# Side-chain swaps in a nanobody against a Leucobacter tail terminator

A leucine on a helix of the target, the tail terminator from Leucobacter, lay at the centre of the site, among other hydrophobic residues, a histidine and several charged side chains. The binder was a 117-residue nanobody. All structures and outcomes described here were computed, and none was confirmed by experiment.

Target sequence (possibly one domain of the protein): MSEFDAVRSLLADQPMLSGRVKDTAVTDRGEVVRDNYVVLFGAGPDELDDARYGSIPRPESDAEFEFPGRAVGTDPEAVRLILHAVRQVVGRKPLVAGRRCDPVVVDFDSVKVDNSVSPPLYFSDFWVRFWSRRA

Starting nanobody: QVQLQESGGGLVQAGGSLRLSCAASGSIFSDYVLGWYRQAPGKQRELVAVILKSVTLNADSVKGRFTISRDNAKNTVYLQMDSLRPEDTAVYYCNAQDLDDVDINYWGQGTQVTVSS

Backbone model:
Amino acid sequence: MSEFDAVRSLLADQPMLSGRVKDTAVTDRGEVVRDNYVVLFGAGPDELDDARYGSIPRPESDAEFEFPGRAVGTDPEAVRLILHAVRQVVGRKPLVAGRRCDPVVVDFDSVKVDNSVSPPLYFSDFWVRFWSRRA
Amino acid sequence: QVQLQESGGGLVQAGGSLRLSCAASGSIFSDYVLGWYRQAPGKQRELVAVILKSVTLNADSVKGRFTISRDNAKNTVYLQMDSLRPEDTAVYYCNAQDLDDVDINYWGQGTQVTVSS
Repeated sequence: MSEFDAVRSLLADQPMLSGRVKDTAVTDRGEVVRDNYVVLFGAGPDELDDARYGSIPRPESDAEFEFPGRAVGTDPEAVRLILHAVRQVVGRKPLVAGRRCDPVVVDFDSVKVDNSVSPPLYFSDFWVRFWSRRA
Repeated sequence: QVQLQESGGGLVQAGGSLRLSCAASGSIFSDYVLGWYRQAPGKQRELVAVILKSVTLNADSVKGRFTISRDNAKNTVYLQMDSLRPEDTAVYYCNAQDLDDVDINYWGQGTQVTVSS
């Protein structure tokens, strides 16, 4: 289980996020998902540490991870409810075999509107950060 | 300090209905996330439904059968349970969480719901 999978599991274990942690913002038919949910994105390479691409052997090094996510809702209050659920993971430790992970911190952006779809969707970006240390 | 008191539980035949009530002592502010959770014997407590202002989220297992609502004048949150099944048998707990202060989290004492086949 990777650091990404461990963070995804922390989110999915939240009662309000059960069945609401998705891999994509579109359906199999390419239609925009119109629901209250989160997406956790794979971050691009960290220029200092590249844990997503494995540029430093994990068992021998400490690495800092940052995973961007997006809370999506059908109105602004729905986004606030989803963000409330995301906030509950702050201070929890991702469980990764052979690693000692620090408690996560989460940074949140403001709620914004996506007017490119009709009716509009609302969203807030967030970032889950933590150190994964050798055991 | 908010105290929560559940009522309305009991024994009901499968296919029947119950309405749970949760009265709060003290003000339930509009930015509280109010909810119902349940715990069956030997299982972990699970979410049933939550409400924030007019926005509701239901667990998939109860979608279309249970409805959460609130009455601000009566300082009360409700769970209307229709089309009850034996697997809905559990202790039902009322919960209030503050949207901004993660340390504010109030629980009721629970009310038993038993659905006979």

Residues were numbered sequentially along each chain, without an antibody numbering scheme. The central leucine, the target's Leu81, met the binder's CDR1 and CDR2. The binder's framework lay against target Pro15 and Met16, while CDR3 reached Arg80, His84 and Arg87. A script chose the swaps, and each design was built on and compared with the incumbent, the best design up to that point.

## 1. Leu57Asp

The binder's Leu57, in CDR2, packed against the target's Asn36 and Leu81. With aspartate there, computed binding went down. Asp57 formed a salt bridge with target Arg20 but gave up both packing contacts, suggesting that the charge pair could not repay the lost hydrophobic cover. The starting design remained the incumbent.

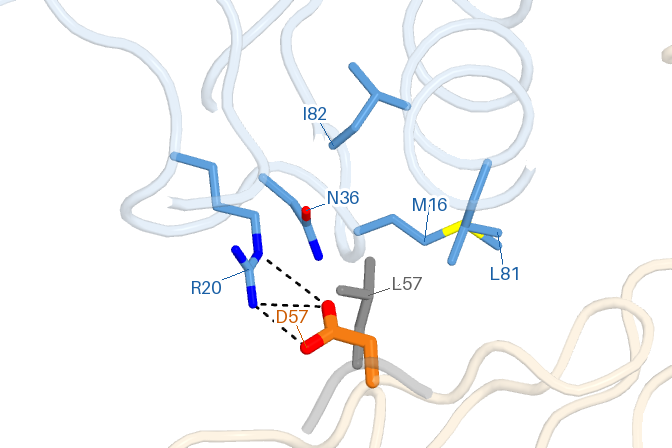
Leu57Asp near target Arg20, Asn36 and Leu81, with the old side chain gray, the new one orange and target residues blue, as in all close-ups. In every panel, a dashed line is a polar contact in that particular model; a bond that most other predictions lack is treated as absent in the text.

## 2. Val33Tyr/Lys53Tyr

Val33, in CDR1, touched target Met16, Leu81 and His84, and Lys53, in CDR2, formed a salt bridge with Glu77. The double swap ranked far lower and was discarded. Tyr33 exchanged Met16 for Arg80, Tyr53 leaned on Glu77 without a charge pair, and the pose shifted, separating the binder's Val50 from Met16 and its Leu99 from His84. Added bulk or the missing salt bridge could have been responsible.

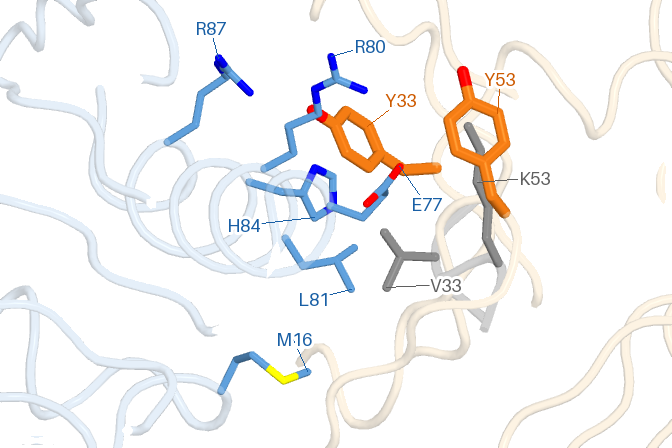
Val33Tyr/Lys53Tyr with target Met16, Glu77, Arg80, Leu81 and His84.

## 3. Leu57Pro

Proline replaced the leucine lying against target Asn36 and Leu81. Predicted binding was sharply reduced, and the swap was dropped. Pro57 retained Leu81 but not Asn36, and the binder's Val50 lost Met16. Proline has little reach and constrains the backbone, which may have disturbed the neighbouring packing.

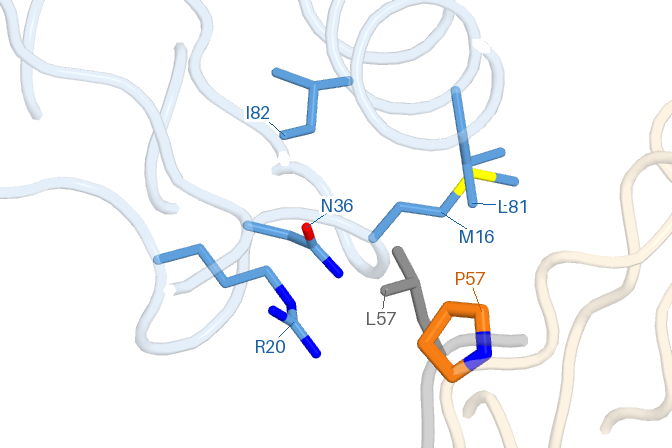
Leu57Pro beside target Met16, Asn36 and Leu81.

## 4. Val33Tyr/Asp98Leu

Val33 rested on target Met16, Leu81 and His84, whereas Asp98, in CDR3, only grazed His84. This design underperformed badly in silico and was set aside. It yielded no reliable pose from which to read contacts. Both designs carrying Tyr33 had now fared poorly, hinting at limited room, although tyrosine was never tested alone.

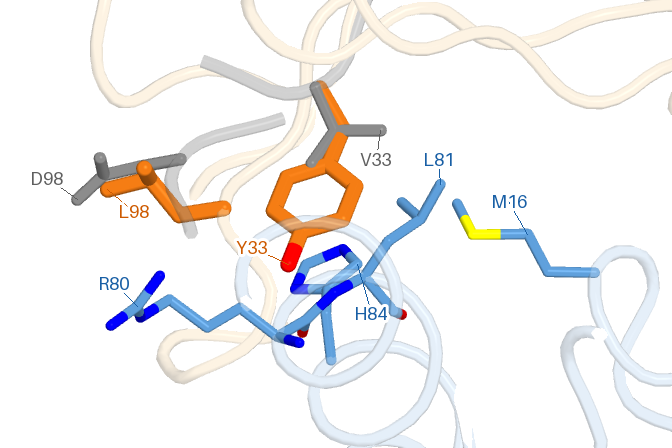
Val33Tyr/Asp98Leu laid onto the earlier design's pose, with target Met16, Arg80, Leu81 and His84.

## 5. Leu52Asp/Leu57Gln

Both CDR2 leucines contacted the target's Leu81, and Leu57 also met Asn36. The pair of swaps was predicted to destabilize the complex greatly, so the incumbent stood. The binder could not be placed with confidence. Polar groups probably made poor partners for Leu81, though the share of each swap was unresolved.

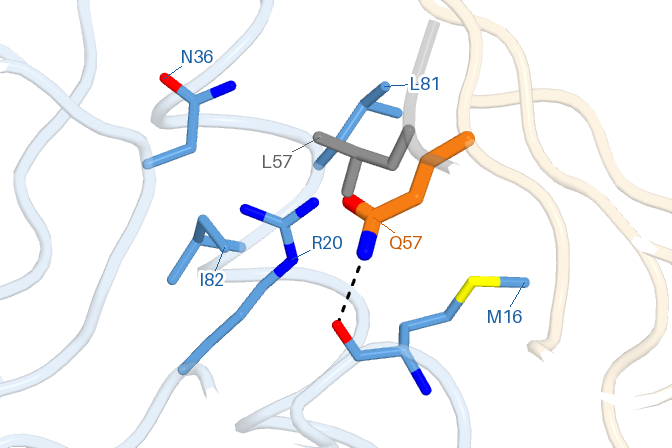
Leu57Gln near target Arg20, Asn36 and Leu81.

## 6. Leu52His

Leu52, which packed against target Leu81, became histidine. Predicted binding was essentially unchanged, and leucine stayed. His52 kept the Leu81 contact, so a ring was apparently tolerated. Elsewhere, the binder's Asn58 gained a backbone hydrogen bond with Arg20, while its Val33 lost His84 and its Val50 lost Leu81.

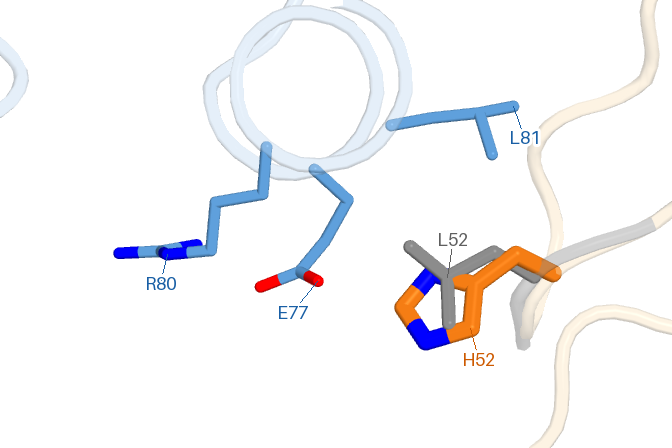
Leu52His with target Glu77, Arg80 and Leu81.

## 7. Leu99Asn

In CDR3, Leu99 packed against target Arg80 and His84 and made a backbone hydrogen bond with Arg87. The asparagine design ranked lower and was not kept. Asn99 preserved the backbone bond and hydrogen-bonded to His84, but the packing disappeared. A nonpolar side chain seemed better suited to the histidine ring and the arginine's aliphatic stem.

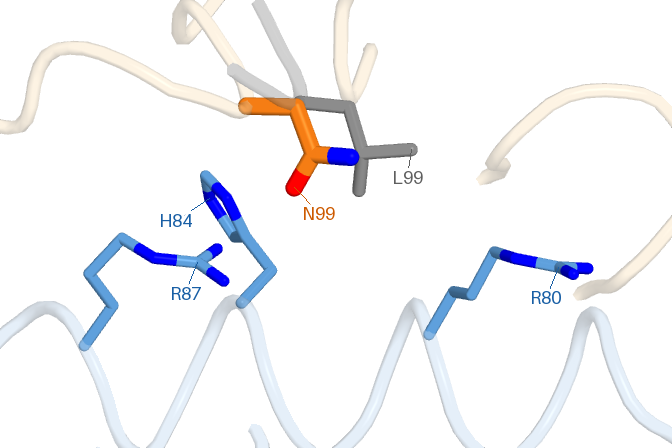
Leu99Asn among target Arg80, His84 and Arg87.

## 8. Leu57Val

Valine took the place of Leu57, which spanned target Asn36 and Leu81. Computed binding went down, leaving the incumbent in place. Val57 touched only Leu81. Since valine is also nonpolar, the result implied that length and shape mattered here as well as hydrophobicity.

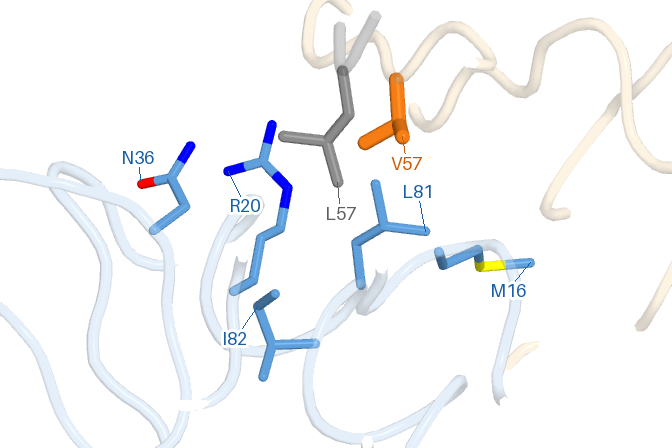
Leu57Val near target Asn36 and Leu81.

## 9. Leu52Trp

Tryptophan was substituted for Leu52, whose partner was target Leu81. Predicted binding was improved, and this design became the incumbent. Trp52 retained Leu81 and extended over Glu77 and Arg80. The binder's Asn58, Val33 and Val50 changed contacts just as they had with histidine, which brought no gain, so the broader reach of the indole ring was the likely advantage.

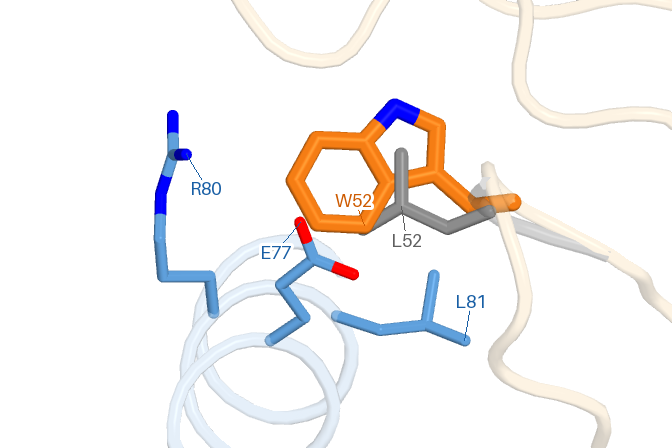
Leu52Trp with target Glu77, Arg80 and Leu81.

## 10. Asn58Tyr

In the Trp52 incumbent, CDR2's Asn58 made a backbone hydrogen bond with target Arg20. The tyrosine design ranked about level and was not adopted. Tyr58 merely brushed Arg20, suggesting that the hydrogen bond had contributed little.

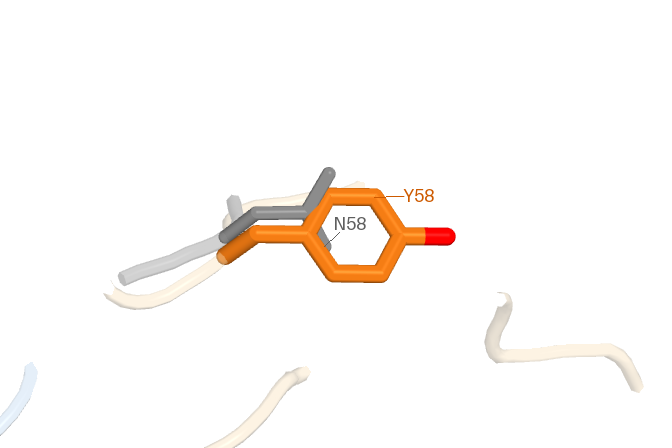
Asn58Tyr, with no target residue close enough to be drawn.

## 11. Leu57Glu

Leu57 now packed against target Arg20 as well as Asn36 and Leu81. With glutamate, computed binding went down steeply, and the swap was rejected. Glu57 formed a salt bridge with Arg20 and both packed against and hydrogen-bonded to Asn36, while the binder's CDR3 gained contacts with His84 and Arg87. However, both Glu57 and the binder's Trp52 lost Leu81. As with aspartate, new polar bonds apparently could not compensate for uncovering that leucine.

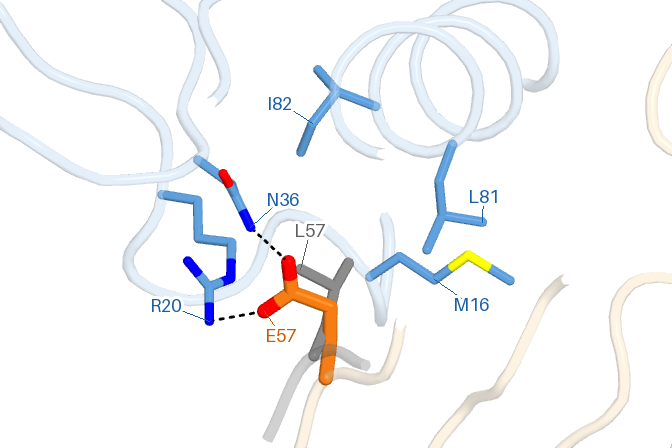
Leu57Glu beside target Arg20, Asn36 and Leu81.

## 12. Thr56Glu/Leu57Asn

Thr56, in CDR2, had only marginal contact with target Asn36, while Leu57 lay against Arg20, Asn36 and Leu81. The design ranked far below the incumbent and went no further. No dependable pose emerged. Removing Leu57 was a plausible cause given the single swaps there, but an effect of Glu56 could not be excluded.

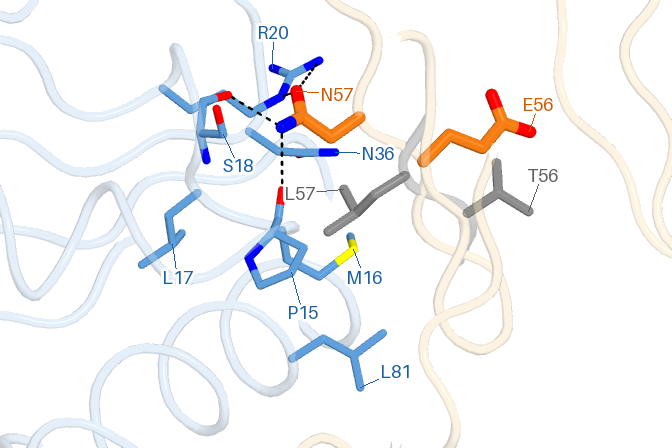
Thr56Glu/Leu57Asn with target Met16, Arg20, Asn36 and Leu81.

## 13. Val102Pro

Val102, in CDR3, lightly touched target Arg87 and Gln88. Proline left computed binding about the same, and valine was retained. Pro102 made no persistent contact with the target, so this peripheral position probably carried little of the interface.

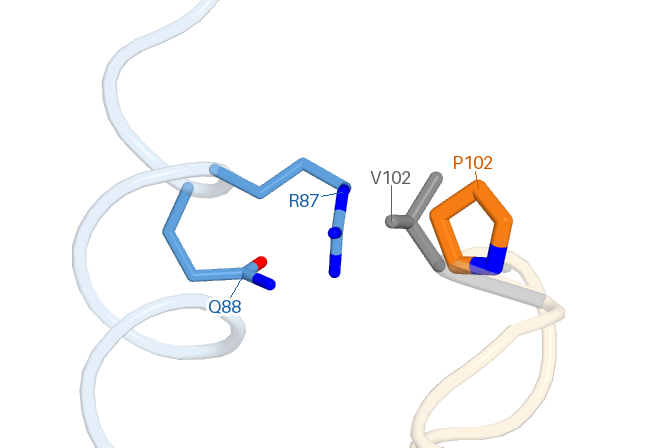
Val102Pro near target Arg87 and Gln88.

## 14. Val50Trp/Leu99Asn

Val50, in CDR2, packed against target Met16, and Leu99 against Arg80 and His84. Together the swaps were predicted to destabilize the complex severely, and neither was kept. The pose was too uncertain to interpret. Asn99 alone had cost less, albeit before Trp52 was introduced, so crowding by tryptophan near Met16 may have added to the loss.

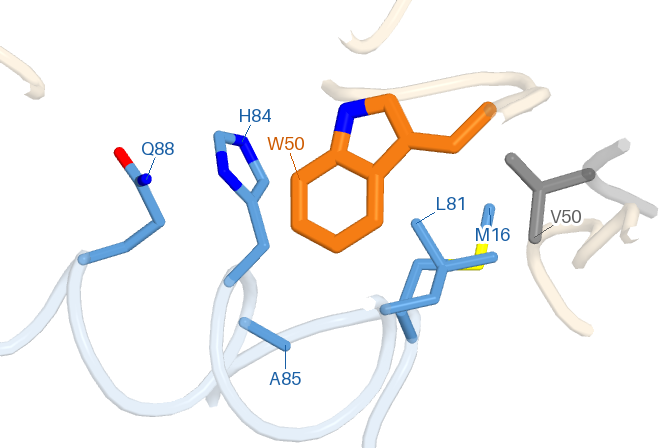
Val50Trp with target Met16, Leu81, His84 and Gln88.

## 15. Val33Ile/Leu99Ile

In the incumbent, Val33 contacted target Leu81, and Leu99 contacted Arg80 and His84. The double swap outperformed it in silico and became the new incumbent. Ile33 kept Leu81 and restored contact with His84. Ile99 preserved the packing and made backbone hydrogen bonds with His84 and Arg87, and the binder's Asp98 gained one with His84. Modest changes of aliphatic shape appeared to refine the fit around the histidine, although neither swap could be credited separately.

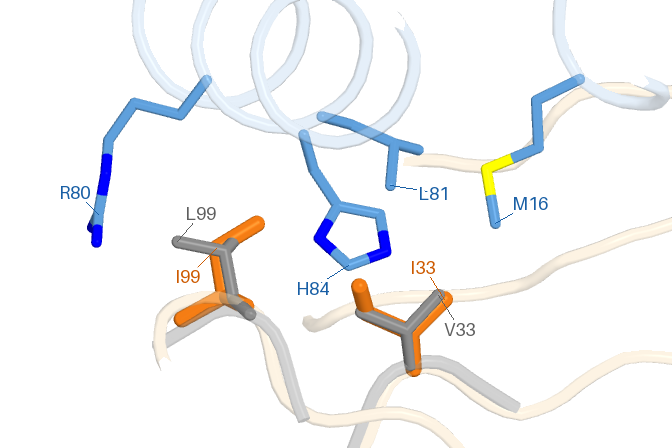
Val33Ile/Leu99Ile with target Met16, Arg80, Leu81 and His84.

## 16. Ile33Gln/Leu57Ala

Ile33 lay against target Leu81 and His84, and Leu57 against Arg20, Asn36 and Leu81. Predicted binding was greatly reduced, and the incumbent was retained. The design had no trustworthy pose. One swap added polarity and the other removed most of a side chain, so both probably weakened the packing around Leu81, in unknown proportions.

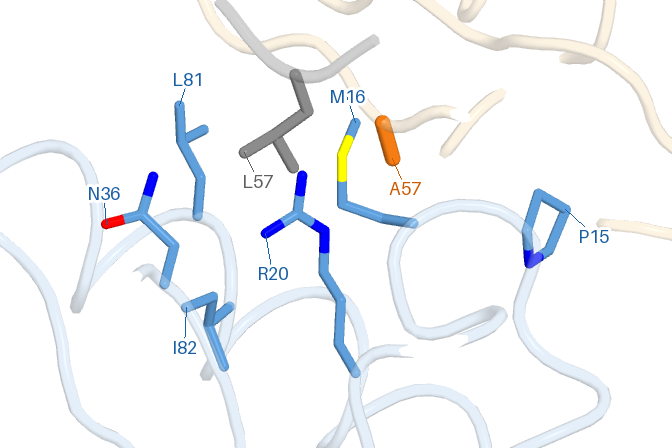
Leu57Ala near target Arg20, Asn36 and Leu81.

## The final design and the preferences of the site

Design 15, carrying Val33Ile/Leu52Trp/Leu99Ile, was the best overall. It ranked higher than the starting nanobody, and its interface was predicted with confidence.

Final nanobody: QVQLQESGGGLVQAGGSLRLSCAASGSIFSDYILGWYRQAPGKQRELVAVIWKSVTLNADSVKGRFTISRDNAKNTVYLQMDSLRPEDTAVYYCNAQDIDDVDINYWGQGTQVTVSS

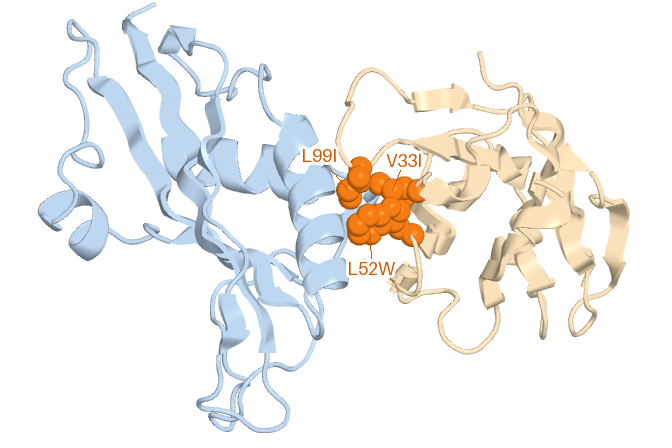
The whole final complex, with the target pale blue, the binder pale orange and the side chains that differ from the start as orange spheres.

The predictions favored hydrophobic cover of the target's Leu81, supplied by the binder's Ile33, Trp52, Val55 and Leu57. Position 57 was the most clearly demanding, since leucine ranked above every replacement tested alone. Position 52 benefited from a large aromatic ring that also reached Glu77 and Arg80. Around the target's His84, the predictions favored medium-sized aliphatic side chains at binder positions 33 and 99, with isoleucine at both the best pairing tried.

The binder's Tyr37, Leu47 and Val50 covered the target's Pro15 and Met16, and its Lys53 and Asp100 formed salt bridges with Glu77 and Arg80, respectively, but none of these was tested in isolation. Binder positions 58 and 102 each tolerated the swap tried.

The predictions argued against shorter, polar or charged residues at binder position 57 and against asparagine at 99. Less certainly, because the evidence came from combined swaps, they disfavored bulky rings at 33 and 50, glutamine at 33 and aspartate at 52. Above all, they favored keeping close nonpolar packing on Leu81 and His84 over trading it for a salt bridge or hydrogen bond.